Nanobody edits against a CCHC-type zinc finger protein from Anthemideae

Target sequence, possibly one domain of the full protein: MTTSVGNNSVLRSFFEKQKLTGPNFIDWYRQLRIILSAEDKETYLEHPIPAAPVATPGHPVLPETLAAHTAWVKGSKDIAAFMLMTMDLEIQRNLTHLGAYDMLQELKTMFAQQAEQELLQTAREFHSCKQEEGFRESGRF

Starting nanobody sequence: QVQLVESGGALVQPGGSLRLSCAASGFTVSRNSMRWYRQAPGKEREWVAGMYIAGGTTSYEDSVKGRFTISRDDARNTVYLQMNSLKPEDTAVYYCNVFRGTFYWGQGTQVTVSS

Structure prediction before any mutation:
Amino acid sequence: MTTSVGNNSVLRSFFEKQKLTGPNFIDWYRQLRIILSAEDKETYLEHPIPAAPVATPGHPVLPETLAAHTAWVKGSKDIAAFMLMTMDLEIQRNLTHLGAYDMLQELKTMFAQQAEQELLQTAREFHSCKQEEGFRESGRF
Amino acid sequence: QVQLVESGGALVQPGGSLRLSCAASGFTVSRNSMRWYRQAPGKEREWVAGMYIAGGTTSYEDSVKGRFTISRDDARNTVYLQMNSLKPEDTAVYYCNVFRGTFYWGQGTQVTVSS
């Protein structure tokens, strides 16, 4: 009778109210990973949906193998739907056809490059007075 | 600055073929996901095809799958949409886009499929 579901529902509710933007992408991604880690679902962000199992001569697809693939597809789509709730309509239209892994890769393309370029631009603008030691490019998640 | 210029739209007969081009400047197509949309008269703009930076990974709307092919030429910084077996329902203004902080769109190119 664990209560971990109750704590994660609060985190999910808070996350769902955020709007994904370029500047907040790194924090958005960190929060998403925390939520999914608590639910043991990070794997849907780490791997694409596997290829559907295919029978070979003499080797039919086992029922448990097919069930595992079906569960993977559902889990990936559920996480993708959760991610979409934080996006405006135009972003949703661009991403709604993707599973969670592919959606995350696309979001990295859309927002992480911008965040890195904005950080580099800021560093160049302030370089004459003080160098920004220790500040790292943050697009490596 | 980011700029996208579509070209290649034309009047074609049903069953015909057409290749659209999207010339990009201000960024490199090989490092950005590129998408084609279309807008028929009186309808909302709809996604048609996309290519992401994962080295030629592509996706297509069901109604065009098997007929349309997205590709790119990195040396020319250009994205293409090869359209085969064209139908009257494919009549629309075709746009390419890229997201770089916001969505950038080209001016569009008109494709008309009519007998």

The site on the target was mostly helical, made up of E90, I91, R93, N94, L95, Y101, D102, Q105, E106, T109, M110, F111 and Q113, with P48, H97 and L98 in loops. Both chains are numbered sequentially, so nanobody positions do not follow Kabat or IMGT numbering. Nothing was measured in a lab: the structures were computed, and every effect was judged from the predicted interface.

All edits were made on the nanobody, and each mutant was built on and compared with the reference, meaning the best design up to that point. The first reference was the starting sequence, which the prediction could not place on the target with any confidence.

The first mutant, I53L in CDR2, was predicted to bind worse. The edit kept the size and hydrophobicity of the side chain and only moved its branch point. Neither version had a reliable position on the target, so there were no contacts to explain the loss, and I53 stayed.

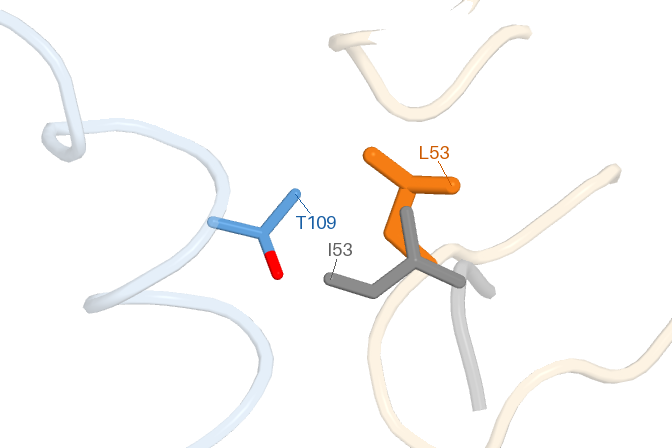
I53L near target T109, with the old side chain in gray, the new one in orange and the target in blue. In every panel, a dashed line is a polar contact in that particular model; only those that persist from model to model count as bonds in the text.

G55R, also in CDR2, improved predicted binding. With glycine there, the nanobody had no settled binding mode. With arginine it had one, in which R55 lay against target P48, Y101 and D102 and formed a salt bridge with D102. Arginine suits such a patch because its long chain and flat guanidinium group can rest on proline and tyrosine rings while its charge pairs with a carboxylate, and this probably helped anchor the loop. The mutant became the reference.

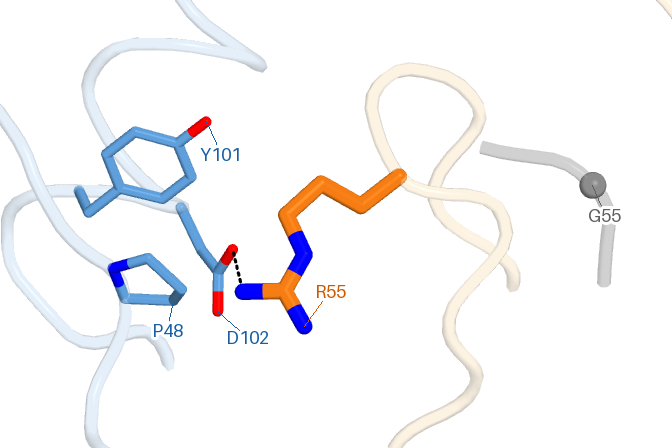
G55R with target P48, Y101 and D102, the old binder superimposed on the new pose.

N97F with F99Y, both in CDR3, gave a large predicted loss. In the reference, the nanobody's N97 hydrogen-bonded to target N94, and F99 sat against target M110 and F111. The mutant could no longer be placed reliably. Phenylalanine cannot replace an amide's hydrogen bond, and tyrosine brings a hydroxyl to a nonpolar patch, so either edit could have been responsible. Both were dropped.

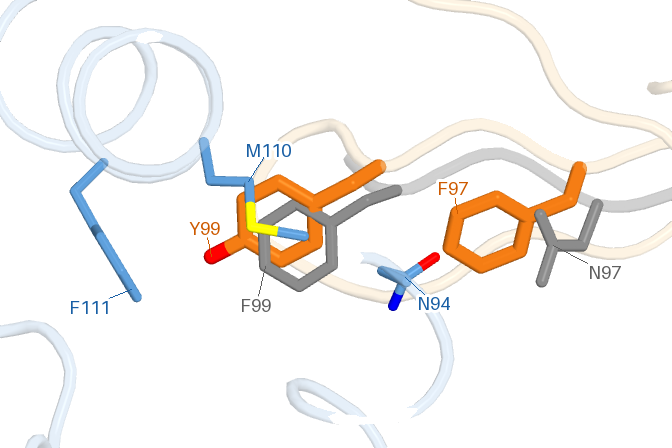
N97F and F99Y with target N94, M110 and F111.

The mutant combining I53V in CDR2 and T102R in CDR3 was predicted to bind better. I53 had rested on target T109 and made a backbone hydrogen bond to target E106, whereas the smaller valine only grazed T109. Nanobody position 102 had no consistent contact as either threonine or arginine. The contacts therefore did not explain the gain, and neither edit could be credited alone. Both were carried forward with R55 in the new reference.

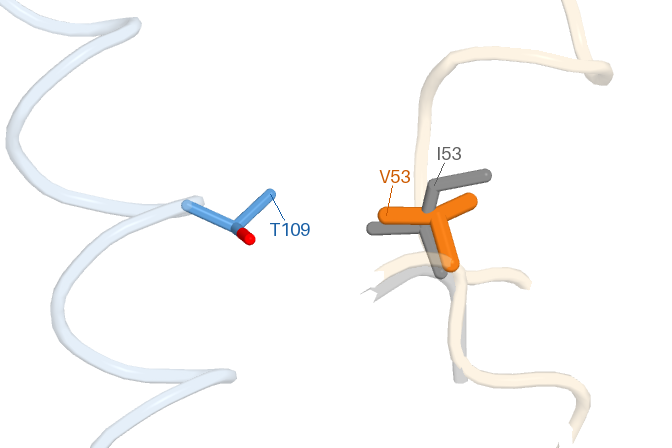
I53V beside target T109, the old binder superimposed on the new pose.

For S33K in CDR1 with F99L in CDR3, predicted binding was sharply reduced. S33 had hydrogen-bonded to target E106, and F99 had covered target M110 and F111, but the mutant had no dependable binding mode. Lysine beside a glutamate might look attractive, yet a spot within a serine's reach may have no room for so long a chain. Leucine also offered less surface than the phenylalanine ring. The two effects could not be separated here, and the reference was kept.

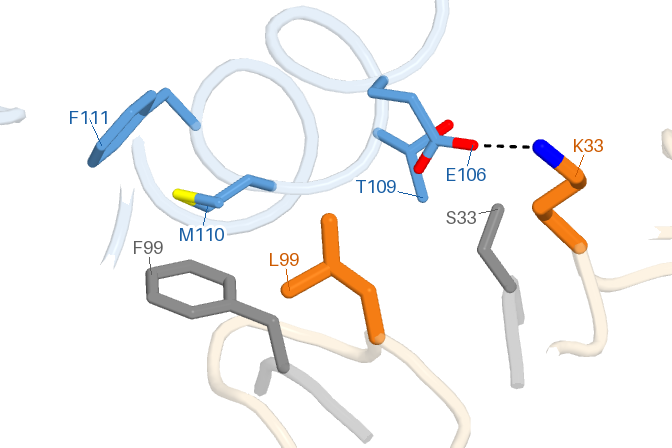
S33K and F99L with target E106, T109, M110 and F111.

The CDR3 pair G101W and F103A was computed to be unfavorable. The nanobody's G101 had made no lasting contact, and the tryptophan reached target Q114. F103 had lain across target E90, I91 and N94, while alanine kept only E90, touching it and making a backbone hydrogen bond to it. The nanobody's F99 picked up contact with I91. A plausible reading is that these new contacts did not make up for the missing ring, although the tryptophan may have had a cost of its own. Neither edit was kept.

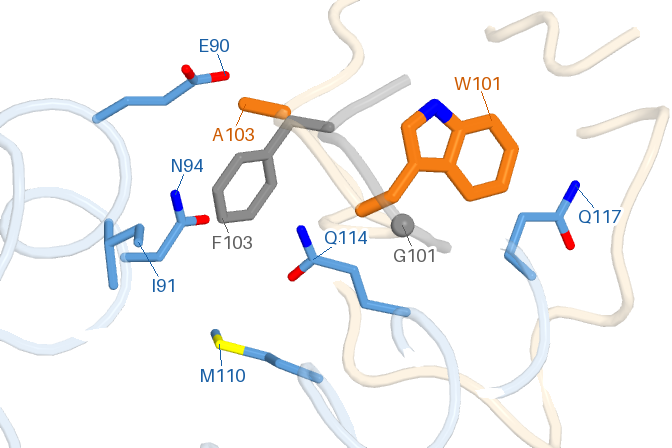
G101W and F103A with target E90, I91, N94, M110, Q114 and Q117.

S59N in CDR2 left predicted binding essentially unchanged. Serine had brushed target H97, and asparagine brushed both H97 and L98. Exchanging one small polar side chain for another at the rim of the interface apparently mattered little, and the reference kept S59.

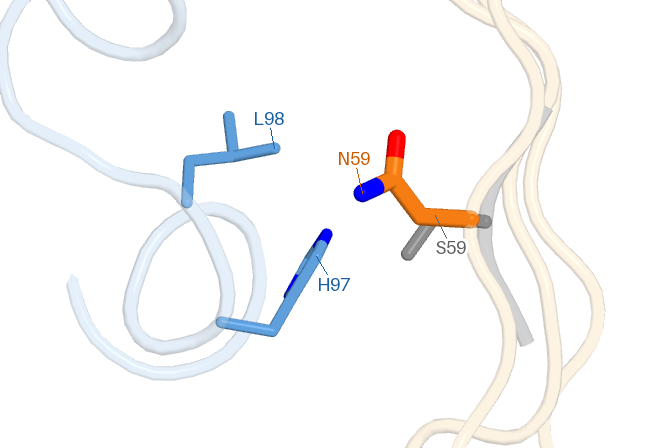
S59N beside target H97 and L98.

With R55T in CDR2 and R100V in CDR3, predicted binding was again about the same. Threonine gave up the arginine's salt bridge to target D102 and its packing against target P48 and Y101, and leaned on target Q105 instead. Valine lost the faint contact that R100 had with target Q113. The result suggested that the salt bridge was not indispensable, perhaps because the Q105 contact compensated. With no gain, the reference stood.

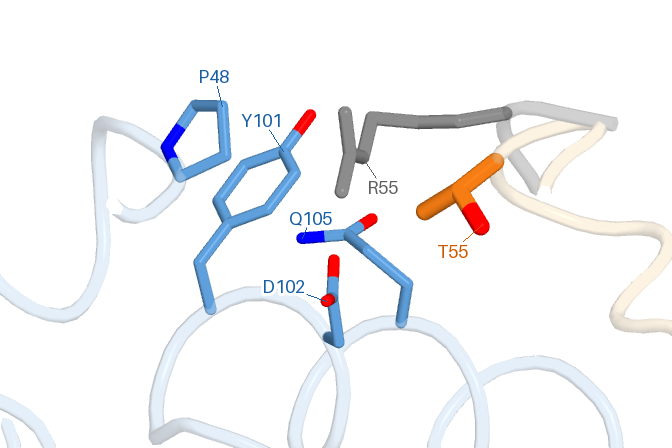
R55T with target P48, Y101, D102 and Q105.

R55S on its own was a predicted loss. Serine made only glancing contact with target D102, with no salt bridge and none of the arginine's packing against target P48 and Y101. It also lacked threonine's methyl group and did not pick up target Q105, so it seemed to remove an anchor without supplying another. R55 was retained.

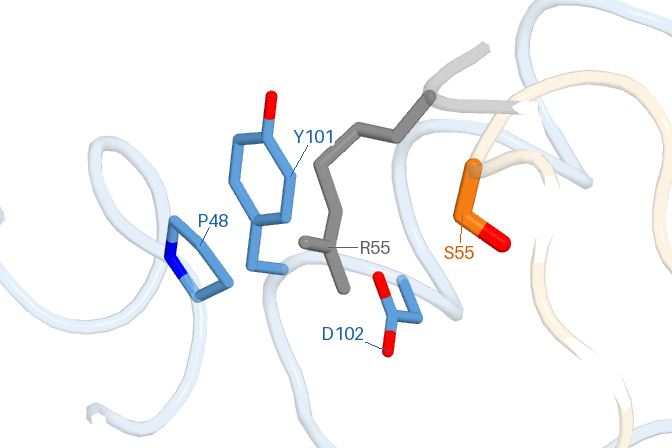
R55S with target P48, Y101 and D102.

R55S together with R100V was also predicted to bind worse than the reference, and was discarded. Serine again only skimmed target D102, and valine had no regular partner where R100 had grazed target Q113. Since R100V did not rescue serine, it was unlikely to have been hiding a large cost of threonine earlier. The two mutants carrying V100 differed only at position 55, which showed that the predictions preferred threonine to serine there.

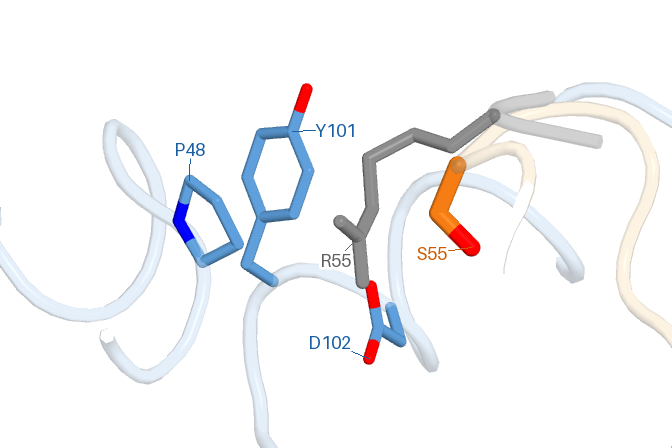
R55S, from the mutant that also carried R100V, with target P48, Y101 and D102.

F99I with Y104E, both in CDR3, was computed to be strongly unfavorable. The mutant had no trustworthy placement, whereas the reference had F99 against target M110 and F111. Isoleucine is hydrophobic, but it branches close to the backbone and may not reach what a flat ring can. Y104 had no stable contact with the target, although a glutamate there could have disturbed the loop or been repelled by this rather acidic site. The cause remained open, and both edits were set aside.

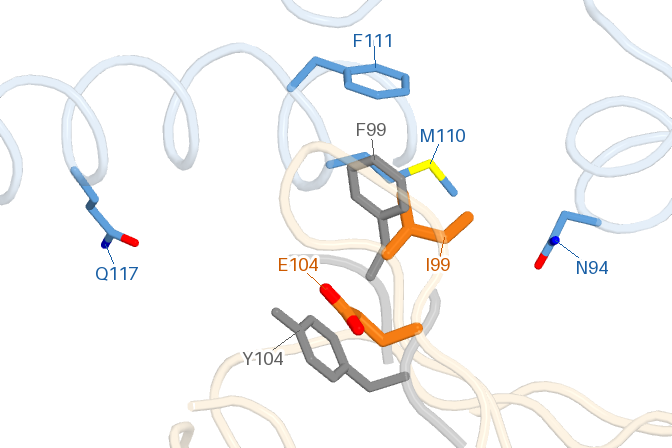
F99I and Y104E with target N94, M110, F111 and Q117.

A large predicted loss also followed S33D in CDR1 with G101R in CDR3. The prediction no longer settled on a binding mode. Aspartate put a negative charge where S33 had hydrogen-bonded to target E106, which would be expected to repel it. G101 had not been a regular contact, but replacing a glycine can restrict a loop's shape, so the arginine could not be cleared. The reference did not change.

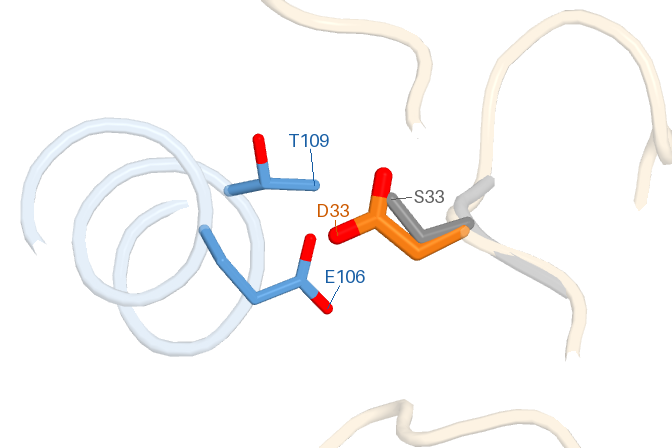
S33D with target E106 and T109, the mutant superimposed on the earlier design's pose.

The CDR3 mutant carrying F99L and F103Y was predicted to bind worse. Leucine held on to target M110 but lost target F111. Tyrosine kept the phenylalanine's contacts with target E90 and N94, but exchanged I91 for M110. Each edit thus gave up a hydrophobic partner, a likely reason for the loss, and neither was adopted. This mutant did keep a defined pose with L99, which cast more suspicion on the lysine in the earlier S33K and F99L pair.

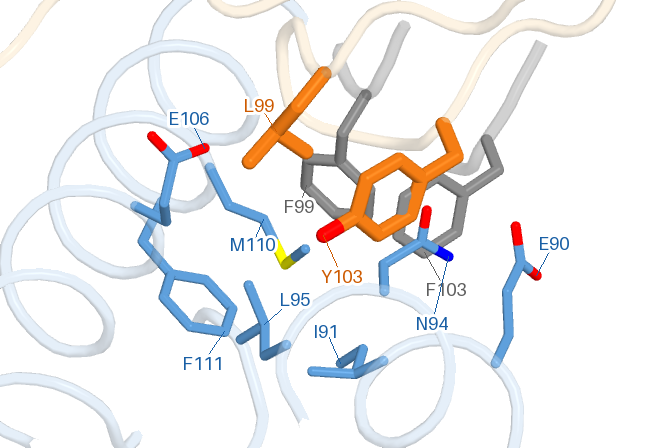
F99L and F103Y with target E90, I91, N94, L95, E106, M110 and F111.

R55Y in CDR2 with F103Y in CDR3 greatly reduced predicted binding. No convincing pose remained, so neither the contacts of R55 with target P48, Y101 and D102 nor those of F103 with target E90, I91 and N94 had a counterpart. Y103 had been compatible with a pose in the previous mutant, which pointed tentatively to the bulky, uncharged Y55, or to weakening both ends of the interface at once. The reference was kept.

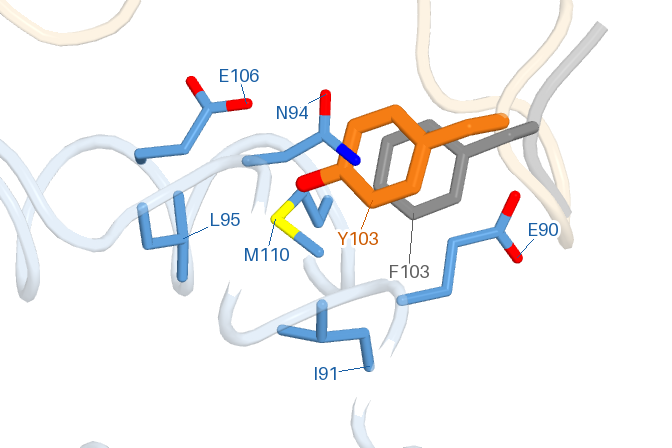
F103Y with target E90, I91, N94, L95, E106 and M110.

S33H in CDR1 with F103N in CDR3 was predicted to bind far worse, and was rejected. This mutant, too, could not be positioned with confidence. Histidine put a ring where the small serine had hydrogen-bonded to target E106, and asparagine put a short polar group where F103 had covered target E90, I91 and N94. Lysine, aspartate and histidine at position 33 had now all accompanied loss of the pose, consistent with a need for a small neutral residue, although each came with a second edit.

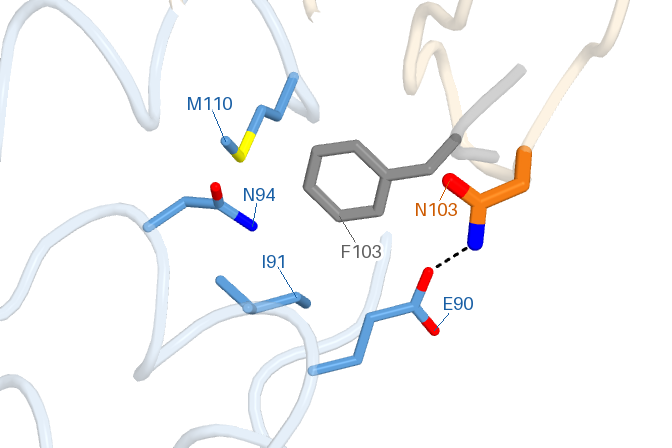
F103N with target E90, I91, N94 and M110.

R35K in CDR1 with R100L in CDR3 made no appreciable difference to predicted binding. R35 had hydrogen-bonded to target N94 and formed a salt bridge with target E106. Lysine kept the hydrogen bond and packed against N94, but lost the salt bridge. Leucine lost the marginal contact of R100 with target Q113. Neither that contact nor the salt bridge appeared to contribute much, and the reference stayed as it was.

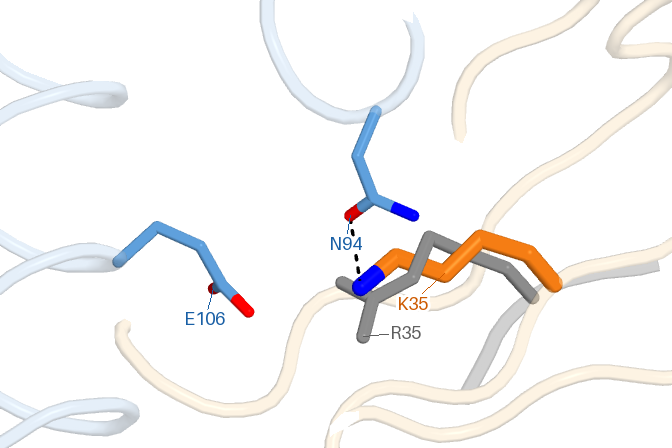
R35K with target N94 and E106.

R35F in CDR1 with S59N in CDR2 produced a large predicted gain. Phenylalanine gave up the arginine's hydrogen bond to target N94 and salt bridge to target E106, and lay against N94 instead. N59 only brushed target H97, as serine had. Elsewhere, the nanobody's Y37 gained contact with target R93 and its A54 with target E106, while its Y52 lost both packing and a hydrogen bond with target H97, and its F103 left target N94.

S59N alone had been neutral on the same reference, so R35F was the likely driver, though a joint effect was possible. A neutral ring may have been easier to bury than arginine or lysine, allowing the nanobody to seat itself differently. Both edits entered the new reference.

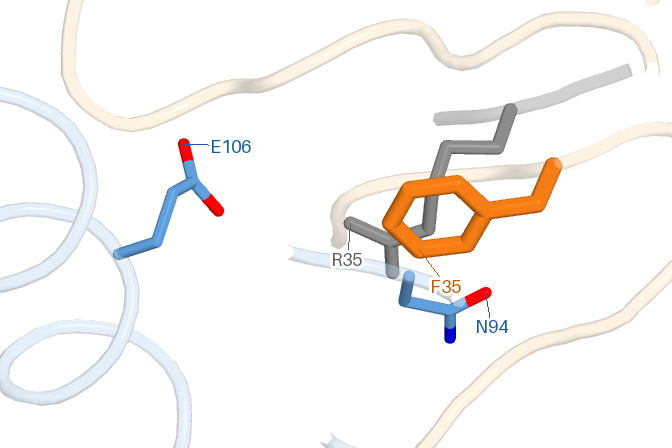
R35F with target N94 and E106.

R55K, made on that reference, reduced predicted binding. Lysine kept the salt bridge with target D102 and packed against it, but lost the contacts that arginine had with target P48, Y101 and Q105. Charge alone was apparently not enough. Together with the threonine and serine results, this suggested that packing against the surrounding residues was an important part of what position 55 provided. R55 was kept.

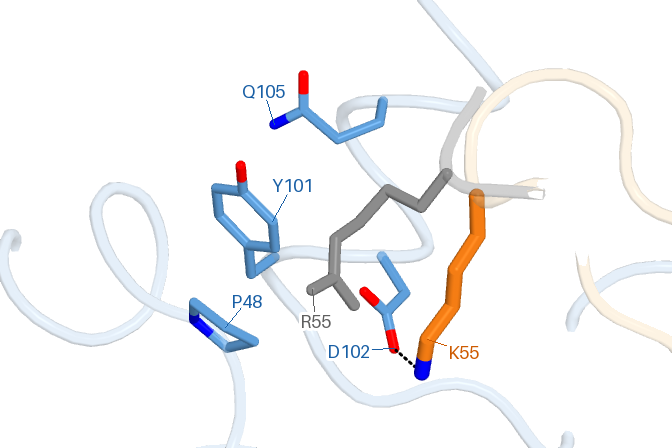
R55K with target P48, Y101, D102 and Q105.

The best design overall carried R35F, I53V, G55R, S59N and T102R. It was predicted to bind far better than the start, although its modelled interface was only moderately confident.

Final nanobody sequence: QVQLVESGGALVQPGGSLRLSCAASGFTVSRNSMFWYRQAPGKEREWVAGMYVARGTTNYEDSVKGRFTISRDDARNTVYLQMNSLKPEDTAVYYCNVFRGRFYWGQGTQVTVSS

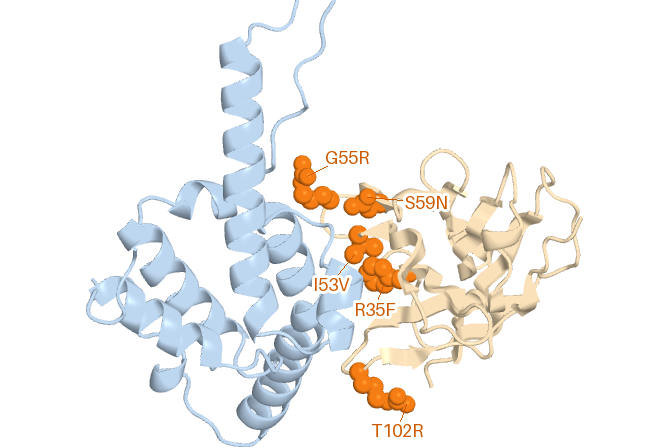
The final complex, with the target in pale blue, the nanobody in pale orange and the side chains that differ from the start as orange spheres.

Overall, the predictions favored a nanobody that combined aromatic packing with a few well-placed polar groups. In CDR3 they favored phenylalanine at 99, against target M110 and F111, and at 103, against target E90 and I91. Around target N94 they favored phenylalanine at 35 over a positive charge, with hydrogen bonds from the nanobody's N97 and Y37 and, to the N94 backbone, from Y52. The framework contributed packing, with Y37 against target R93 and W47 against target H97.

Target E106 was held without a salt bridge, through a hydrogen bond from the small S33, backbone hydrogen bonds from V53 and A54, and packing by Y52 and A54. At nanobody position 55 the predictions favored arginine, which paired with target D102 while covering target P48, Y101 and Q105. Threonine was a roughly equal substitute in the one mutant that carried it. Positions 59 and 100 seemed tolerant, and the separate roles of V53 and R102 were unresolved.

The predictions argued against serine, lysine and probably tyrosine at 55. They also argued against charged or bulky residues at 33, and against replacing N97, F99 or F103, with the caution that those positions were only ever changed in pairs of edits.